# Tuning a nanobody against a Campylobacter WGR domain

The starting design was a nanobody of 119 residues, modelled with all three of its CDR loops against the strands and neighbouring loops of a WGR domain-containing protein from Campylobacter.

Target sequence: MSFIILHKTMQNHHIRYYSLELSATLFGEFIVKRTYGNVRFKSFTGQKINSFTNYKEAKQFFETMKNKKIRRGYNLPNHNI

Starting nanobody: QVQLVESGGGLVQAGGSLRLSCAASGSISRLNIMGWYRQAPGKQRELVAAILNDVAAYYADSVKGRFTISRDNAKNTVYLQMNSLKPGDTAVYYCNLDEPTFSGRSDYWGQGTQVTVSS

Predicted structure:
Amino acid sequence: MSFIILHKTMQNHHIRYYSLELSATLFGEFIVKRTYGNVRFKSFTGQKINSFTNYKEAKQFFETMKNKKIRRGYNLPNHNI
Amino acid sequence: QVQLVESGGGLVQAGGSLRLSCAASGSISRLNIMGWYRQAPGKQRELVAAILNDVAAYYADSVKGRFTISRDNAKNTVYLQMNSLKPGDTAVYYCNLDEPTFSGRSDYWGQGTQVTVSS
Repeated sequence: MSFIILHKTMQNHHIRYYSLELSATLFGEFIVKRTYGNVRFKSFTGQKINSFTNYKEAKQFFETMKNKKIRRGYNLPNHNI
Repeated sequence: QVQLVESGGGLVQAGGSLRLSCAASGSISRLNIMGWYRQAPGKQRELVAAILNDVAAYYADSVKGRFTISRDNAKNTVYLQMNSLKPGDTAVYYCNLDEPTFSGRSDYWGQGTQVTVSS
């Protein structure tokens, strides 16, 4: 399973986060959950959930979304751990 | 089920320093934000500083340059180093752990620790 939190400091000095989690259900499905918000607020701004029947497809989606955010200036807090 | 235990508050003269600690225990989501809020008598509770993991920190304008938040993720412990304290920093300081959810209800608070800054 995969989990990562990305973050970006915005022009107004607020810090936004974007987390990605790949998990499996008890029924053999694979879920990619993306949660995003602002560090100063109590609730996340939004959440997207995508289901896949194939681990490879779920992992590819996870990596694609992660890389898209990195290209938009989001940073890894602990990339290699 | 998260418990927060604060320490490090007290009485200090203006210009002095204090270091607050807050240890979190229990079942903690991997996506969480720890931080410090403060509340003076008759005022609303305000965010002082918050940290996402151990590197991305936010500070209220009133404390920038004087306060530093840090976090030990292995111990789930957050620290607030408060330097150059002013009488206006007098408040009860609350540790907070926020686990962002759909409903916004996974919000945990410590009991608070008094910080008093005298002239």

Residues are numbered sequentially along each chain, not by an antibody scheme. All structures and binding effects here were computed, and none was measured.

CDR1 lay across the target's strands, touching Phe3, Ile5, Tyr17 and Glu21 among others. CDR2 covered target His7, Ile15, Val39 and Arg40, while CDR3 and part of the framework gathered around target Lys42 and Phe44. Each mutant was built on the running best and compared with it.

## Val55Ile

Val55, in the nanobody's CDR2, only grazed target His7 and Pro77. With isoleucine there, predicted affinity was higher, and the mutant became the running best. Ile55 packed against target Ile5, His7, Pro77 and His79, and the neighbouring Asp54 gained a hydrogen bond to that His79. The extra carbon probably filled space that valine could not reach.

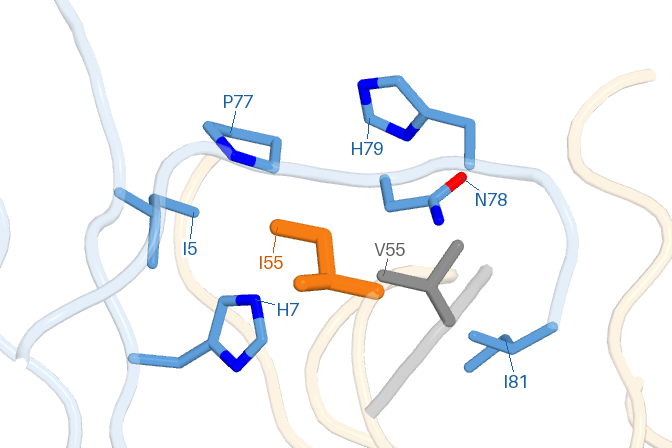
Val55Ile near target Ile5, His7, Pro77 and His79, with the old side chain in gray, the new one in orange and target residues in blue. Only one of the repeated predictions is pictured each time, with dashes for its possible hydrogen bonds; the text goes by what most predictions agree on, which may be fewer bonds.

## Leu52Phe + Asp107Asn

Nanobody Leu52 rested on target Ile5, Tyr17 and Val39, and Asp107 formed a salt bridge with target Lys42. The double mutant was far inferior by the score and had no reliable pose. A rigid ring may have crowded the hydrophobic patch, or the neutral amide may have weakened the hold on the lysine.

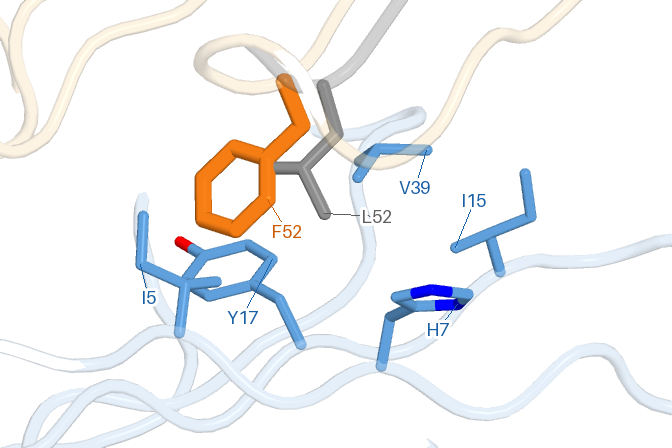
Leu52Phe among target Ile5, Tyr17 and Val39.

## Arg30Ser + Asn53Ser + Pro100Phe

Nanobody Arg30 lay against target Phe3 and paired with Glu21. Asn53 brushed target Ile5, and Pro100 packed on target Tyr17, Ser43 and Phe44. Together, the mutations were predicted to destabilize the complex. Ser30 kept Phe3 but lost the salt bridge, Ser53 still only brushed Ile5, and Phe100 retained just Phe44. Either loss could have mattered.

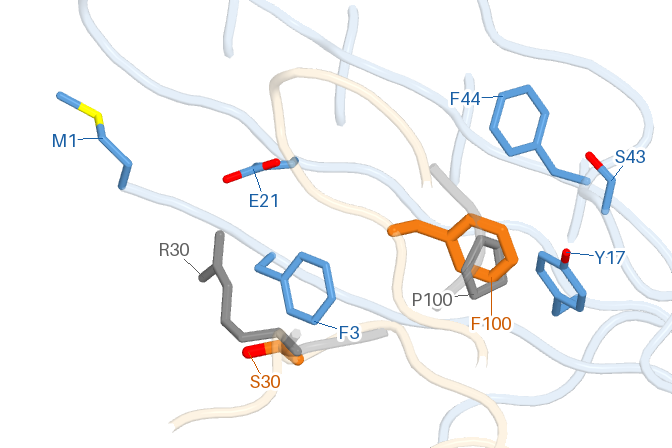
Arg30Ser and Pro100Phe, with target Phe3, Glu21, Tyr17 and Phe44.

## Thr101Gly + Gly104Val

Both CDR3 residues sat at the fringe, Thr101 just reaching target Ser43 and Phe44, and Gly104 just reaching Ser43. This mutant was superior by the score, so both mutations were carried forward. Gly101 lay lightly against target Lys33, Thr35 and Gln47, while Val104 had no lasting contact. The contacts hardly explain the gain, though moving a flexible glycine along the loop may have let it settle differently.

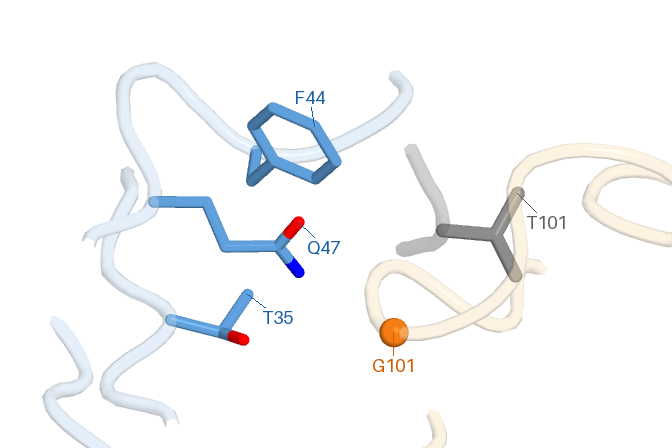
Thr101Gly beside target Thr35, Phe44 and Gln47.

## Leu52Gln + Tyr58Ser + Asp98Val

Nanobody Leu52 now packed on target Tyr17 and Val39, and Tyr58 on target His14 and Arg40. Asp98 touched target Lys42 and hydrogen-bonded to the Ser43 backbone. Predicted affinity was far lower, with no dependable pose. The mutant had made a hydrophobic contact polar, removed a ring and taken an acid away from a lysine, so no single cause stood out.

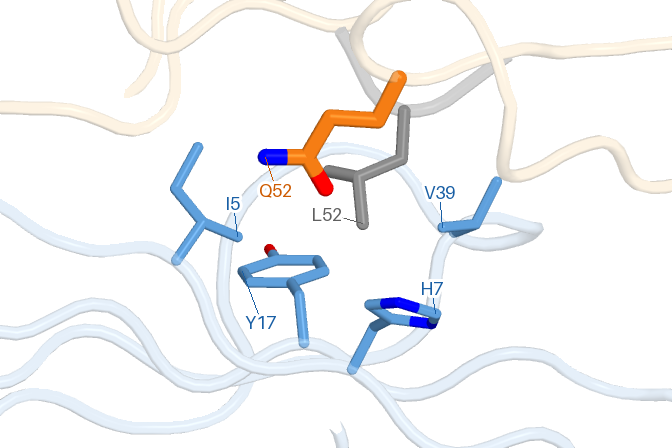
Leu52Gln laid onto the earlier pose, near target Tyr17 and Val39.

## Ile33Leu + Gly101Lys + Asp107Ser

Nanobody Ile33 sat on target Tyr17 and Val39, Gly101 skimmed the surface near target Lys33, and Asp107 paired with target Lys42. The combination was predicted to destabilize the complex greatly. Leu33 kept both partners, but Lys101 only grazed target Thr45, and Ser107 barely reached Lys42. Losing an acid and adding a base plausibly suited this lysine-bearing surface poorly.

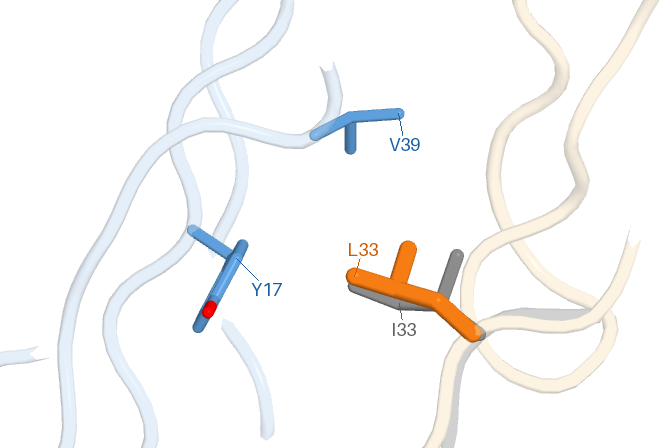
Ile33Leu against target Tyr17 and Val39.

## Leu31Lys + Gly101Gln

Nanobody Leu31 nestled among target Ile5, Tyr17, Ser19 and Thr35, whereas Gly101 made only glancing contacts. By the score, the mutant was much inferior, and it found no convincing pose. Burying a charge where leucine had packed would be costly, although a side chain at 101 might also have disturbed CDR3.

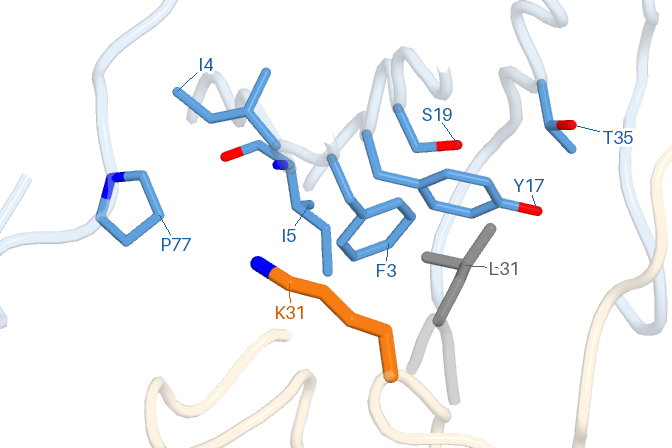
Leu31Lys placed on the earlier pose, among target Ile5, Tyr17, Ser19 and Thr35.

## Leu52Ile + Asp107Gly

These mutations replaced the nanobody leucine on target Tyr17 and Val39 and the aspartate paired with target Lys42. Predicted affinity was lower. Ile52 kept both contacts and added target Ile5, but Gly107 made no steady contact, and nanobody Ala56 came off target Ile15. The missing salt bridge was a plausible cause, though it was not tested alone.

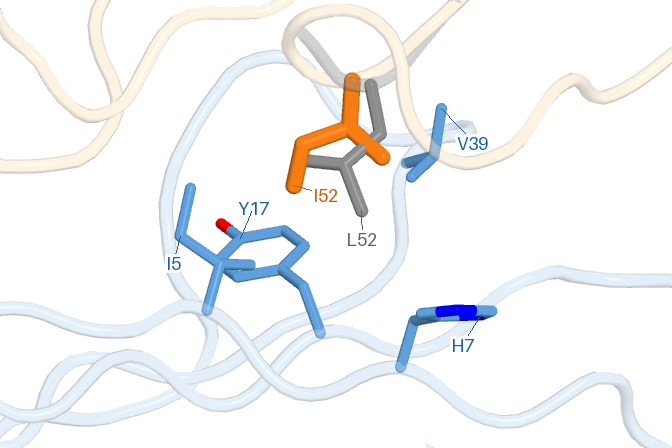
Leu52Ile beside target Ile5, Tyr17 and Val39.

## Ala56Ile

Ala56, in CDR2, packed against target Ile15. Isoleucine here was predicted to destabilize the complex severely. It made no steady contact, nanobody Ala57 took over Ile15, and Ile55 lost target Ile5. The branched side chain apparently did not fit where a methyl group had, and the loop rearranged.

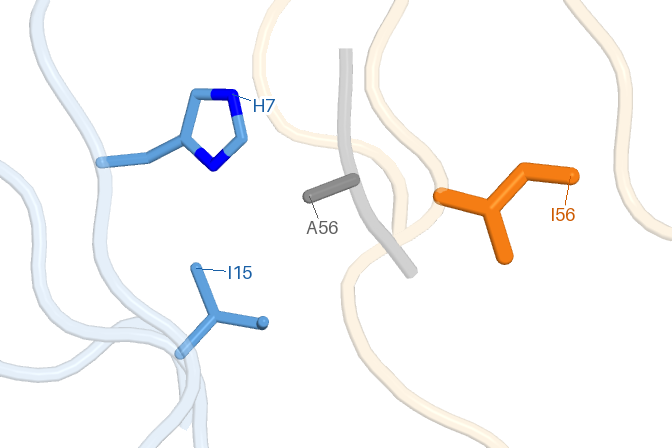
Ala56Ile near target His7 and Ile15.

## Arg30Trp + Ile33Thr

In CDR1, Arg30 held target Phe3 and Glu21, while Ile33 covered target Tyr17 and Val39. The pair proved far inferior by the score. Trp30 spread over target Phe3, Ile5, Ser19 and Glu21 but could form no salt bridge, and Thr33 lost Tyr17. The broader packing evidently did not make up for what was lost.

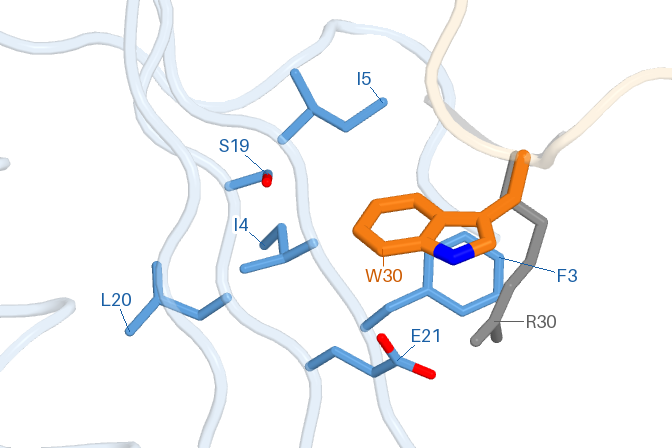
Arg30Trp over target Phe3, Ile5, Ser19 and Glu21.

## Tyr58Phe + Asp98Glu + Arg105Tyr

Nanobody Tyr58 packed on target His14 and Arg40, Asp98 touched target Lys42 and the Ser43 backbone, and Arg105 had no steady partner. The three mutations were predicted to stabilize the complex, and the mutant became the running best.

Phe58 added target His13 to its contacts. Glu98, one carbon longer than aspartate, gained a salt bridge with Lys42 while keeping the backbone hydrogen bond. Tyr105 packed on target Ser43 and bonded to its backbone too. Each change offered something, so the credit stayed with the set.

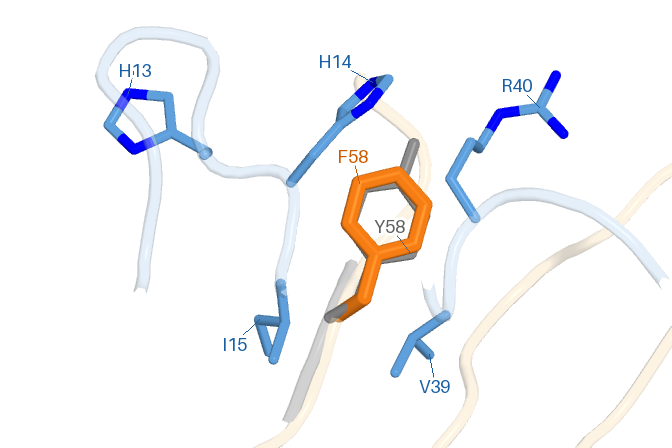
Tyr58Phe beside target His13, His14 and Arg40.

## Phe58Tyr + Tyr105Trp

Nanobody Phe58 lay against target His13, His14 and Arg40, and Tyr105 engaged target Ser43. With both replaced, predicted affinity was much lower. Tyr58 kept its partners and added a hydrogen bond to Arg40. Trp105 packed on target Tyr17, Ser43 and Phe44 but lost the backbone bond, while nanobody Pro100 came off Tyr17. Since earlier running bests had carried Tyr58, the bulky tryptophan was the likelier cause.

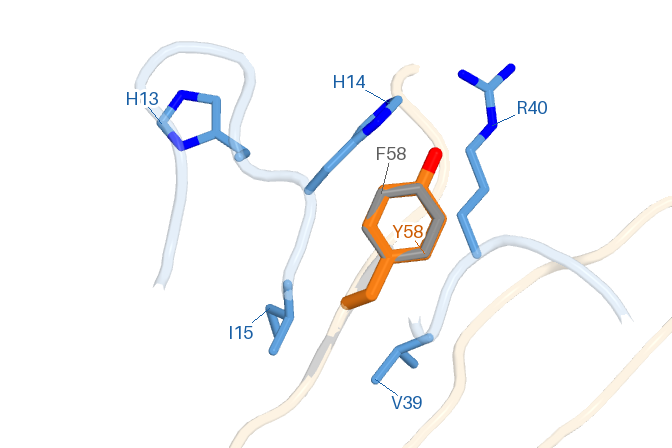
Phe58Tyr with target His13, His14 and Arg40.

## Arg30Lys + Ile55Leu + Phe58Glu

Nanobody Arg30 contacted target Phe3 and Glu21, Ile55 packed on target Ile5, His7 and Pro77, and Phe58 met target His13, His14 and Arg40. The mutant was far inferior by the score, and its placement was uncertain. Losing the ring at 58 was the most drastic chemical change, but the two conservative swaps could also have spoiled a close fit.

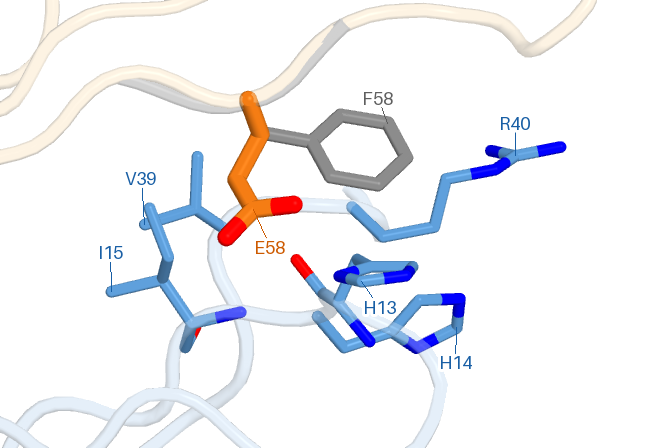
Phe58Glu laid onto the earlier pose, near target His13, His14 and Arg40.

## Leu52Phe + Asn53Phe

In CDR2, Leu52 packed on target Tyr17 and Asn53 grazed target Ile5. Two phenylalanines here were predicted to destabilize the complex greatly, leaving no trustworthy pose. This echoed the earlier mutant with Phe52 and suggested limited room for a ring, although neither mutant isolated that change.

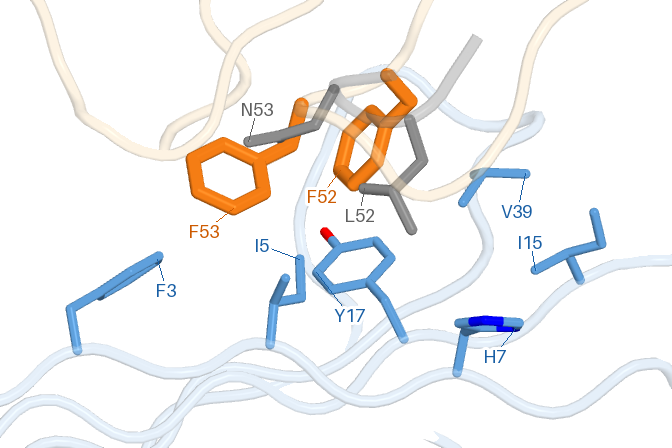
Leu52Phe + Asn53Phe near target Ile5, Tyr17 and Val39.

## Pro100Tyr

Pro100, in CDR3, packed against target Tyr17 and Phe44. Tyrosine gave a lower predicted affinity. It hydrogen-bonded to Tyr17 and packed on target Ser43 and Phe44, but nanobody Tyr105 lost its bond to the Ser43 backbone. Proline's compact, rigid ring may have organized the loop better than an aromatic one, consistent with the earlier mutant carrying Phe100.

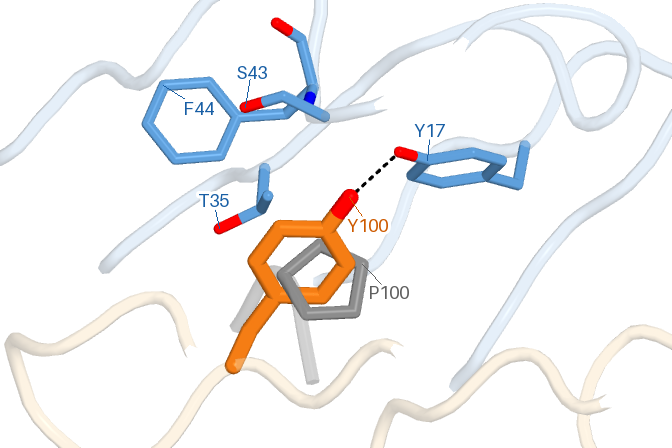
Pro100Tyr among target Tyr17, Ser43 and Phe44.

## Arg30Leu

Nanobody Arg30 combined packing on target Phe3 with a salt bridge to Glu21. Leucine alone made the design far inferior by the score, with no well-defined pose. It could supply hydrophobic surface but no charge, which suggested that the ion pair mattered. The earlier mutant with Lys30 left open whether another base could serve.

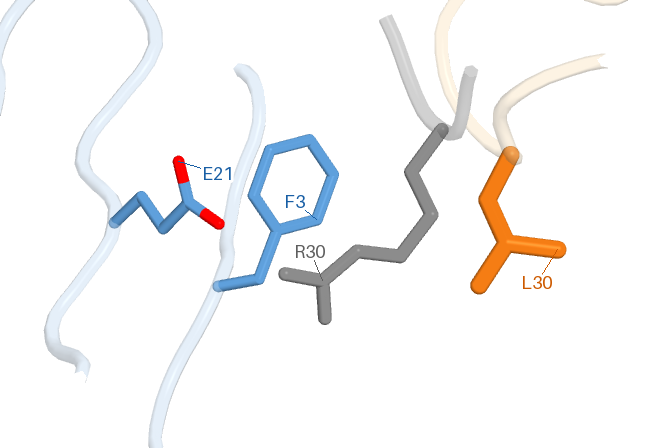
Arg30Leu placed on the earlier pose, beside target Phe3 and Glu21.

## Tyr105Asn

Nanobody Tyr105 packed on target Ser43 and hydrogen-bonded to its backbone. Predicted affinity was far lower with asparagine. The pose shifted, Asn105 bonded to target Thr45 instead, and nanobody Pro100 lost target Phe44. With the tryptophan mutant in mind, this position seemed to need tyrosine's particular shape and reach.

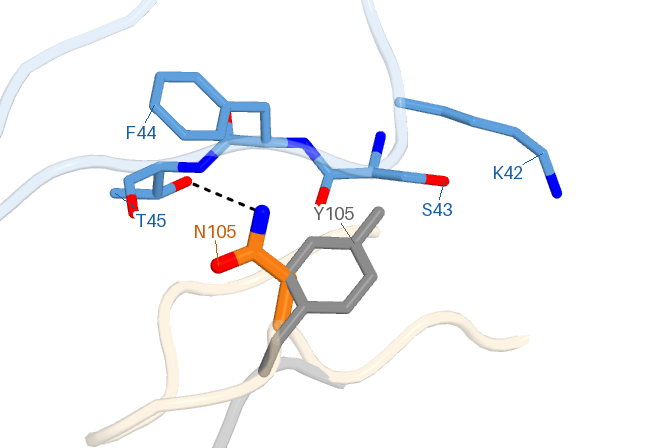
Tyr105Asn near target Ser43, Phe44 and Thr45, with the old binder laid onto the new pose.

## Phe102Asp

Phe102, in CDR3, by now only brushed target Lys33. Aspartate was predicted to destabilize the complex severely, and no reliable pose emerged, despite the nearby positive charge. So faint a contact does not explain the result. The ring may have supported the loop's own shape.

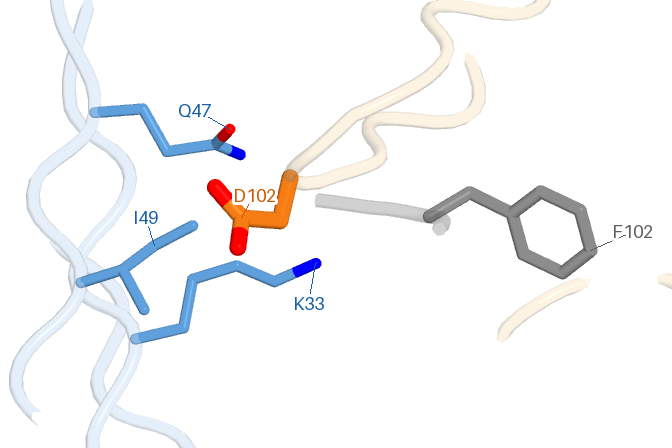
Phe102Asp laid onto the earlier pose, near target Lys33, Gln47 and Ile49.

## Ile33Thr

Nanobody Ile33 packed on target Tyr17 and Val39. Threonine, now tested alone, gave a much lower predicted affinity and no settled pose. Although branched like isoleucine, it is smaller and polar, and probably covered this hydrophobic patch poorly. This mutation could therefore have accounted for the earlier result with Arg30Trp + Ile33Thr.

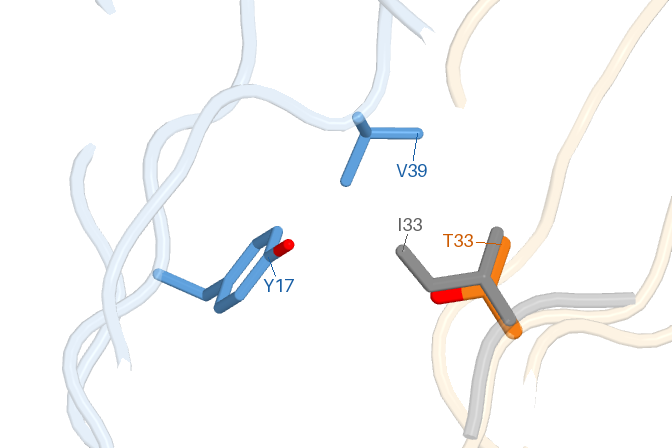
Ile33Thr placed on the earlier pose, against target Tyr17 and Val39.

## What this target wants from a binder

The best design overall carried Val55Ile + Tyr58Phe + Asp98Glu + Thr101Gly + Gly104Val + Arg105Tyr. It was far superior to the start by the score, and its interface was predicted with moderate confidence.

Final nanobody: QVQLVESGGGLVQAGGSLRLSCAASGSISRLNIMGWYRQAPGKQRELVAAILNDIAAFYADSVKGRFTISRDNAKNTVYLQMNSLKPGDTAVYYCNLEEPGFSVYSDYWGQGTQVTVSS

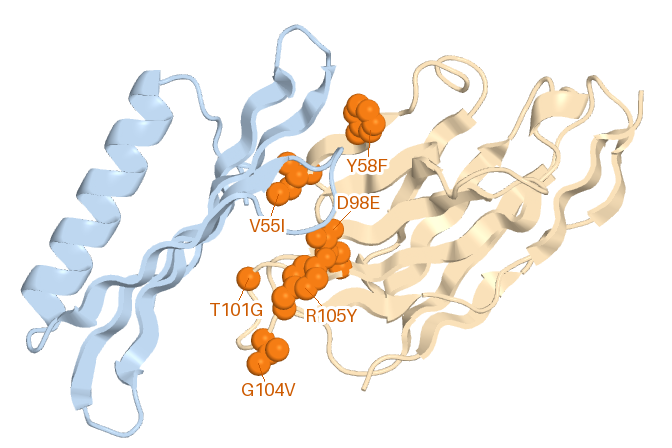
The final complex, with the target in pale blue, the nanobody in pale orange and the mutated side chains as orange spheres.

The predictions favored aliphatic side chains over the target's Ile5, Tyr17 and Val39 patch, supplied by nanobody Leu31, Ile33 and Leu52. Beside them, Ile55 reached target His7 and Pro77, a small Ala56 fitted against target Ile15, and an aromatic ring at 58 met target His14 and Arg40.

Around that core, they favored complementary charges: nanobody Arg30 for target Glu21, and Glu98 and Asp107 for target Lys42, though the acids were only ever changed alongside other residues. In CDR3, they preferred Pro100 on target Tyr17 and Phe44, Tyr105 at target Ser43, and Phe102 left in place. Nanobody Gly101 ended with a backbone hydrogen bond to target Lys33.

The predictions argued against polar residues on the hydrophobic patch, extra bulk at nanobody positions 52, 56 and 100, and giving up salt bridges. A larger side chain could touch more of the target and still belong to a design with lower predicted affinity.